The target is a sulfotransferase from Alphaproteobacteria. Its binding site is a broad, mostly helical surface that combines an arginine-rich stretch with patches of aromatic and methionine side chains.

Target sequence: MSTQTLIYCVGAAKAGTSWLFDYLYNHPETYFPTVKELNYWNSVAMGAGEFYRGELARRKGEIAARHAVTRDEDIHAYQLQSMADIEEWLVTFDGKTRDDKAYLGFIGAGLRDAKLVGDFSPGYALLGPEWFAEMAKSHENVKFLYLLREPVDRLWSHFRMNAGGDEAAATSMVDGYLSGGEENVARRSNYRRTVKRLMQAVPRDRLHVELYERLFTEEALEKMCDFLGIEMIPADFGKRVHGSPEAGLDPARRARLQSALKPQYNFIERYMGAVPVEWQERMVAA

The starting design is a 90-residue minibinder: GSSPDDGNGNISDEEWEEYKNDEDDSPKDDALMKRLTAFFEMVNSGSEEGSEAAEKARKYMDEITEIQKGSPEFTTEDRLIQAVHLVLAE

Folding the sequences together gives this model.
Amino acid sequence: MSTQTLIYCVGAAKAGTSWLFDYLYNHPETYFPTVKELNYWNSVAMGAGEFYRGELARRKGEIAARHAVTRDEDIHAYQLQSMADIEEWLVTFDGKTRDDKAYLGFIGAGLRDAKLVGDFSPGYALLGPEWFAEMAKSHENVKFLYLLREPVDRLWSHFRMNAGGDEAAATSMVDGYLSGGEENVARRSNYRRTVKRLMQAVPRDRLHVELYERLFTEEALEKMCDFLGIEMIPADFGKRVHGSPEAGLDPARRARLQSALKPQYNFIERYMGAVPVEWQERMVAA
Amino acid sequence: GSSPDDGNGNISDEEWEEYKNDEDDSPKDDALMKRLTAFFEMVNSGSEEGSEAAEKARKYMDEITEIQKGSPEFTTEDRLIQAVHLVLAE
Repeated sequence: MSTQTLIYCVGAAKAGTSWLFDYLYNHPETYFPTVKELNYWNSVAMGAGEFYRGELARRKGEIAARHAVTRDEDIHAYQLQSMADIEEWLVTFDGKTRDDKAYLGFIGAGLRDAKLVGDFSPGYALLGPEWFAEMAKSHENVKFLYLLREPVDRLWSHFRMNAGGDEAAATSMVDGYLSGGEENVARRSNYRRTVKRLMQAVPRDRLHVELYERLFTEEALEKMCDFLGIEMIPADFGKRVHGSPEAGLDPARRARLQSALKPQYNFIERYMGAVPVEWQERMVAA
Repeated sequence: GSSPDDGNGNISDEEWEEYKNDEDDSPKDDALMKRLTAFFEMVNSGSEEGSEAAEKARKYMDEITEIQKGSPEFTTEDRLIQAVHLVLAE
């Protein structure tokens, strides 16, 4: 009876998108393929489809290697489904031809038993408003989700991931950014830009912005599920996917990063009426 | 504490419209997207130059993947952008 909802979670990277994907994937009212980060709209916008396909093919190979030594029955079954879903996507999208109907079919658009379908690709945060507008027209009931984390924490977490956990290398990346380097990593802390571009593409009631620091509460999930049109189900808040501690960033560098990212604190203060207390607790004095 | 918000803050409809039309202060992001788009246009052209660039990018992606072994899957776009930057820096 109700129109199906299609959600695009556009980011932010390192701000809880994996945890939320896992929660929604396991929800009885939803359908998602196991494949996160399809990056279909990035592929179309940039012409990068063959490279994104190649990355998914590599991921399939990595899953196959882990599957060969996996003993847990539930993990084993999930790996089989993941390899099958990747193969189906690679048949569906040739990397060169835009085919929105085939893409939407793959993510479950039109499935009558799924109240919610969608695509979680944190890489979408950098898209121009013309592409968010294309996405908004892709389905009768499109909604956008954007998760925000304390901007320095998100940036540091992302540099650590890119450095393979090597804190000295991650620190060098911070210093490079502070010396005026352009980094894709730092652009993803530009919440002001992404929210503005979403505002240009969709009405207010089609966008849900939530703080990473508040996500792991029943209150935040209740609001999110209401926005999505699904019932809230119990969540395992103790299971934080990729939410490792933020150790290793010294206070002096944190202060400099806060200064460099000042527009994001100004944005959130205007958007929410104050800098969230959860962010203030992590900030240092200049 | 303040009251919980509904996920869109306390911004009014008028402020929403005003903010939506504010000046874009991210010209560096536009320069990156232009470089990435130009790179992929070259790769997709079928030229020898594009084919060499694509091969170099794939090689860099393999090297970056080895460094990030054990990292979460959502780093795929970062690997691609980093590889493209390395090719362009040559």

All structures and binding outcomes here are predicted, not measured. The binder's N-terminal loop and helix 1 lie against target Met199, Arg204 and Tyr271. Helix 2 runs from target Arg193 and Arg187 toward Phe51, which helices 3 and 4 also meet. Each variant is made from, and compared with, the best design so far, called the parent.

## Position 74

Mutating Phe74 to Ser, in the loop before helix 4, leaves computed binding about the same. The ring rests against target Glu37, whereas serine only grazes target Met161 and Asn162, so that packing appears dispensable. The parent is retained.

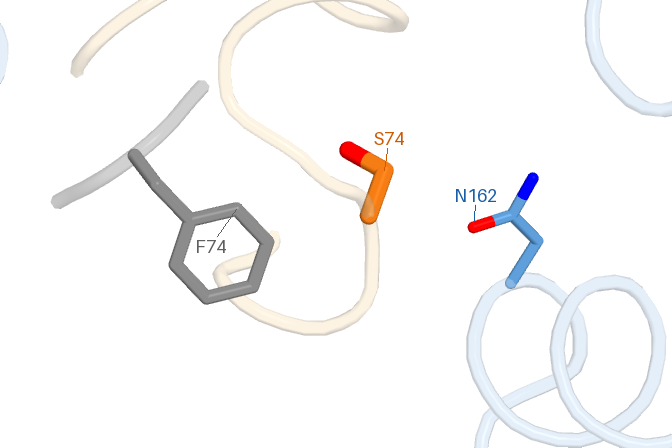
Phe74 to Ser near target Asn162, with the old side chain overlaid in gray, the new one in orange and the target in blue. Here and below, any dashes link polar atoms that lie close in one sampled model; the text counts only contacts that most of the models share.

## Positions 21 and 80

Asn21 to Leu in helix 1, together with Leu80 to His in helix 4, is predicted to impair binding severely. Asn21 has no consistent partner, while Leu80 sits against target Phe51 and Tyr52. A polar ring may suit that patch poorly, but the variant cannot be placed reliably and neither mutation is isolated.

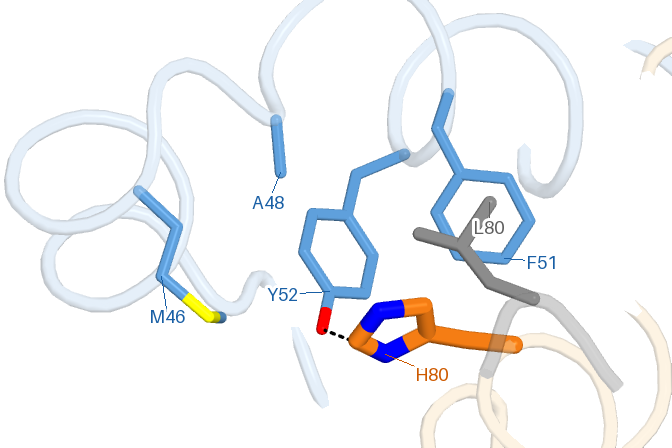
Leu80 to His, with target Met46, Ala48, Phe51 and Tyr52.

## Positions 18 and 43

The variant combining Glu18 to Arg in helix 1 and Val43 to Arg in helix 2 ranks far worse. At position 18, a salt bridge to target Arg270 gives way to neighboring positive charges. Arg43 brings a charge to the edge of target Phe51 while making little contact. Either change could contribute.

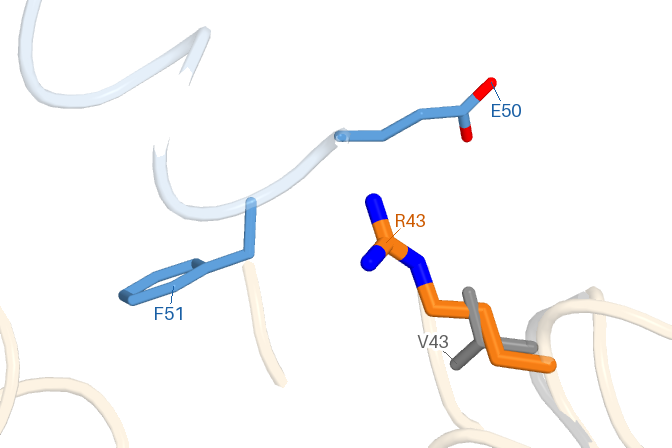
Val43 to Arg, beside target Glu50 and Phe51.

## Position 40

Phe40 to Asp, in helix 2, is predicted to destabilize the complex greatly. The phenylalanine covers target Met46, Gly47, Ala48 and Phe51, and the model finds no reliable arrangement for the variant. A short, charged side chain probably cannot replace that nonpolar contact.

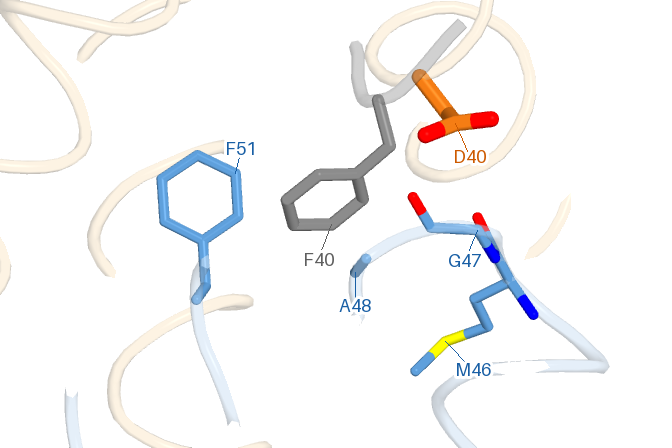
Phe40 to Asp, with target Met46, Gly47, Ala48 and Phe51.

## Position 71

Ser71 to Asp, in the loop after helix 3, is predicted to improve binding. Serine hydrogen-bonds to the backbone of target Met161. Aspartate stays against that residue and adds a salt bridge to target Lys14, a plausible source of the gain. This variant becomes the parent.

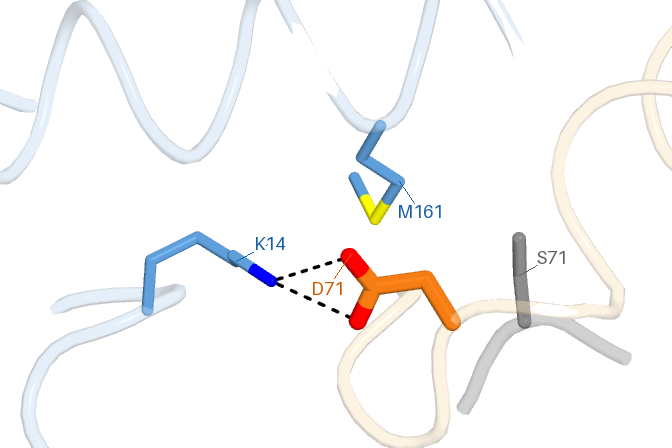
Ser71 to Asp, near target Lys14 and Met161.

## Position 36

With Leu36 to Asp in helix 2, computed binding goes up. The leucine touches target Met46 in the starting design but has no stable contact in the current parent. Aspartate meets Met46 and pairs with target Arg187, apparently making use of the nearby positive charge. The mutation is carried forward.

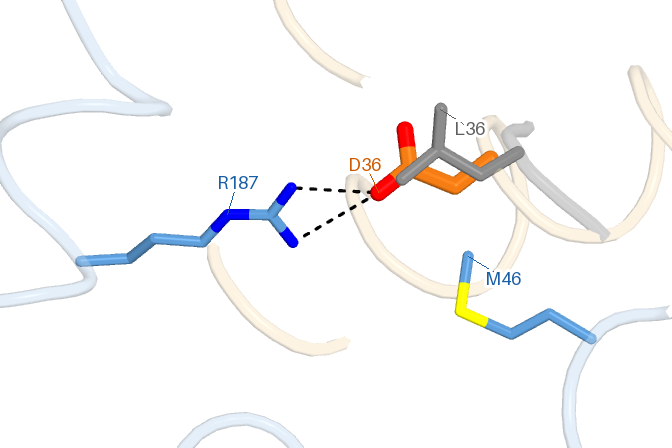
Leu36 to Asp, beside target Met46 and Arg187.

## Position 8

Asn8 to Trp, in the N-terminal loop, ranks level with the parent and is not kept. Hydrogen bonds to the backbone of target Arg204 and Leu207 are exchanged for packing against target Val209 and Tyr271. Neighboring backbone bonds also disappear, so gains and losses may cancel.

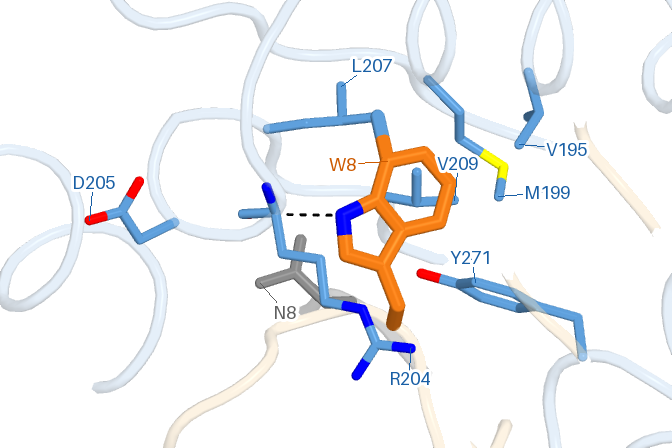
Asn8 to Trp, among target Arg204, Leu207, Val209 and Tyr271.

## Position 30

Changing Asp30 to Trp in helix 2 has little predicted effect, and the parent stands. Salt bridges to target Arg193 and Arg197 give way to packing against target Pro129 and Arg197. Binder Asp29 gains bridges to target Arg187 and Arg197, which may compensate.

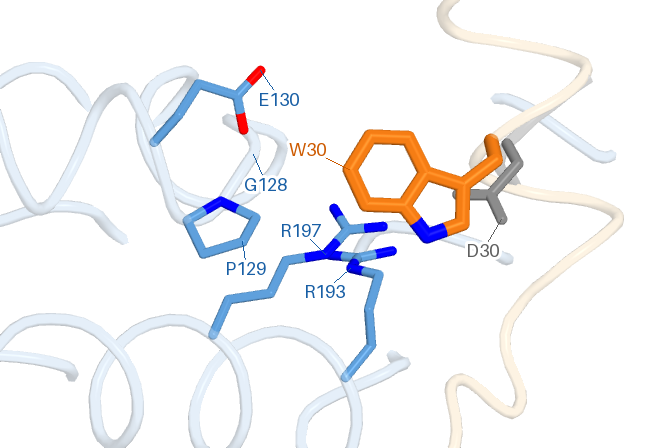
Asp30 to Trp, with target Pro129, Arg193 and Arg197.

## Positions 28 and 80

Lys28 to Glu in helix 2, paired with Leu80 to Lys, makes the design far less likely to bind, by the model. Position 28 loses only a glancing contact with target Glu183. Lys80 still lies against target Phe51 and Tyr52, where burying a charge could be costly, although the two effects are not separated.

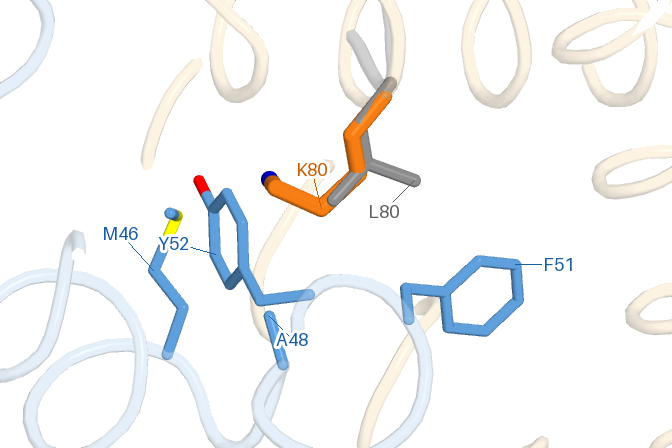
Leu80 to Lys, with target Met46, Ala48, Phe51 and Tyr52.

## Aspartate at position 23

Glu23 to Asp, in the loop after helix 1, leaves the ranking essentially unchanged and is not adopted. Both residues hydrogen-bond to target Lys196 through their backbone, so side-chain length seems to matter little.

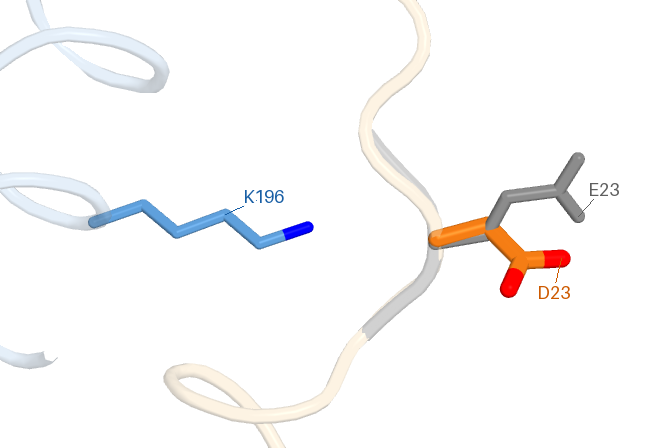
Glu23 to Asp, beside target Lys196.

## Position 7

Computed binding holds steady with Gly7 to Pro, and the parent is kept. Proline lacks an amide hydrogen, and glycine's backbone bond to target Val209 is replaced by packing against target Val209 and Met272. The exchange appears roughly even.

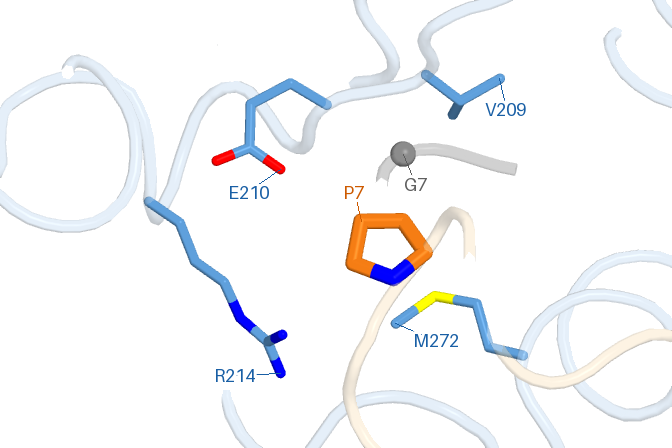
Gly7 to Pro in overlay, near target Val209 and Met272.

## Tryptophan at position 23

Glu23 to Trp is predicted neither to improve nor to impair binding appreciably, and is set aside. The backbone bond to target Lys196 survives even this bulky replacement, again suggesting that the side chain contributes little.

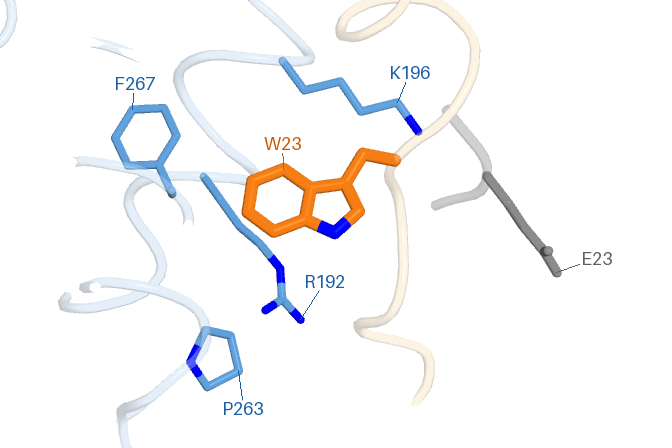
Glu23 to Trp in overlay, with target Arg192, Lys196, Pro263 and Phe267.

## Position 9

The Gly9 to Tyr variant ranks alongside the parent without replacing it. Glycine only brushes the target, whereas tyrosine hydrogen-bonds to the backbone of target Leu207 and leans on target Tyr271. Binder Gly7 and Asn8 each lose a backbone bond, perhaps offsetting the gain.

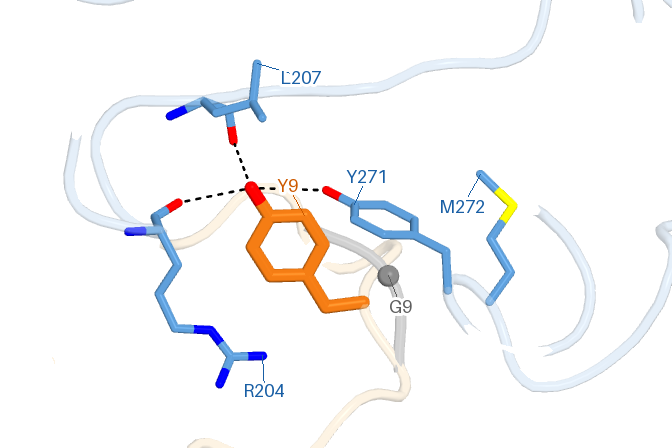
Gly9 to Tyr, among target Arg204, Leu207, Tyr271 and Met272.

## Positions 22 and 74

Together, the loop mutations Asp22 to Ser and Phe74 to Ser are predicted to stabilize the complex, and both are carried forward. Ser22 keeps the backbone bond to target Lys196 but gives up a salt bridge to target Arg270, while position 74 loses most of its contact with target Met161. These losses do not explain the gain. Phe74 to Ser alone is neutral in the starting design, but the parent has since changed, so neither mutation can take sole credit.

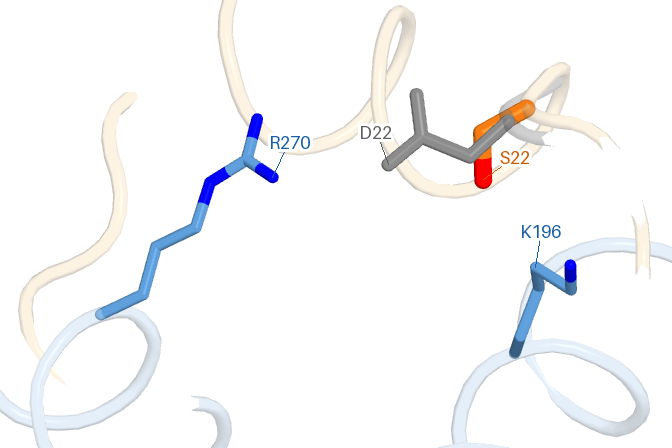
Asp22 to Ser, near target Lys196 and Arg270.

## Positions 29 and 80

With Asp29 to Leu in helix 2 and Leu80 to Phe, computed binding goes down. Leu29 remains against target Arg187 and Arg193 but cannot make aspartate's hydrogen bond to target Asn190, and binder Ser26 loses its bond there too. Phe80 preserves contact with target Phe51 and Tyr52. Either the lost polar bonds or the larger ring could be responsible.

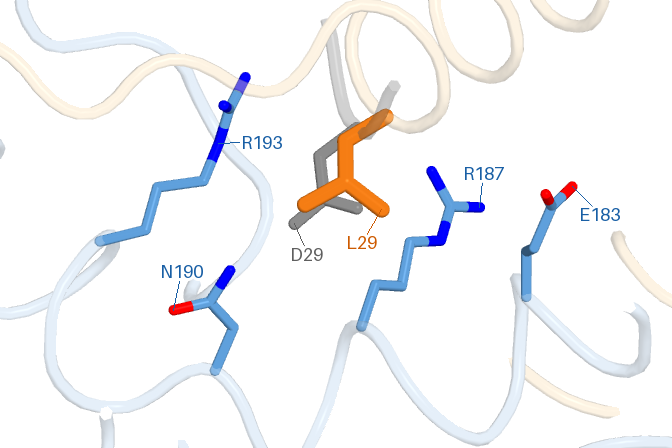
Asp29 to Leu, with target Glu183, Arg187, Asn190 and Arg193.

## Positions 7 and 9

Combining Gly7 to Trp with Gly9 to Met makes little difference to predicted binding, so neither is retained. Trp7 trades backbone hydrogen bonds for contact with target His208 and Phe227, and Met9 settles against target Arg204 and Tyr271. Added packing again seems to balance lost backbone bonds.

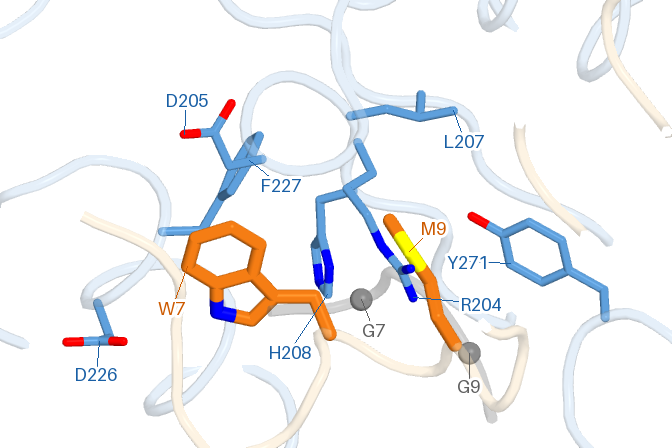
Gly7 to Trp and Gly9 to Met, with target Arg204, His208, Phe227 and Tyr271.

## Position 61

Met61 to Tyr, in helix 3, ranks about the same as the parent, which stays. Tyrosine keeps methionine's contact with target Glu55, adds a hydrogen bond to it and reaches target Phe51. Binder Phe40 and Val43 lose their contacts with that ring, suggesting that packing is merely redistributed.

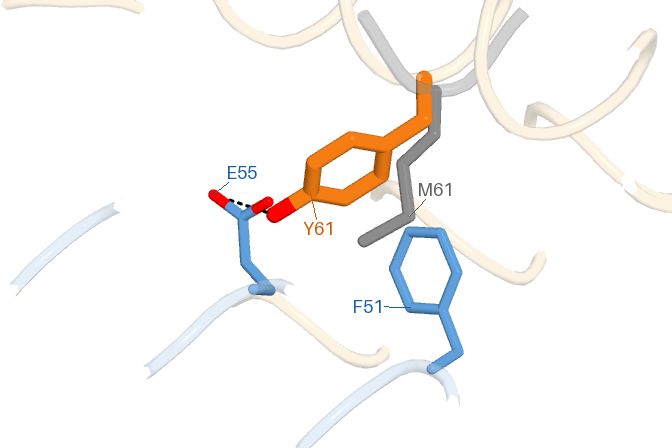
Met61 to Tyr, beside target Phe51 and Glu55.

## The resulting design and the target's preferences

The best design carries Asp22 to Ser, Leu36 to Asp, Ser71 to Asp and Phe74 to Ser. It ranks far better than the starting design, and its interface is predicted with confidence.

Final sequence: GSSPDDGNGNISDEEWEEYKNSEDDSPKDDALMKRDTAFFEMVNSGSEEGSEAAEKARKYMDEITEIQKGDPESTTEDRLIQAVHLVLAE

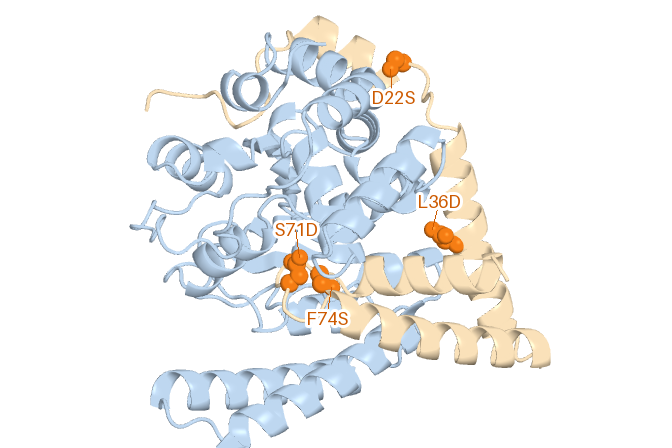
The final complex, with the target in pale blue, the binder in pale orange and the mutated side chains as orange spheres.

The predictions favor acidic side chains within reach of particular positive charges, most clearly binder Asp71 by target Lys14 and binder Asp36 by target Arg187. Binder Asp24, Asp25, Glu77 and Asp78 also pair with target arginines, though their importance is untested. Not every salt bridge appears necessary, since those at binder positions 22 and 30 can be lost without a net penalty.

Around target Met46, Phe51 and Tyr52, the predictions favor nonpolar side chains, namely aromatic Phe40 and probably Leu80 on the binder. The evidence for leucine is weaker because every replacement accompanies a second mutation. Binder Trp16 and Tyr19, never varied, cover another patch around target Met199.

The clearest change to avoid is aspartate at binder position 40. The paired mutations also caution against polar or charged residues at 80, arginine at 18 or 43, and losing the hydrogen-bonding side chain at 29. Extra bulk at binder positions 7, 8, 9, 23, 30 and 61 is tolerated but brings no predicted gain.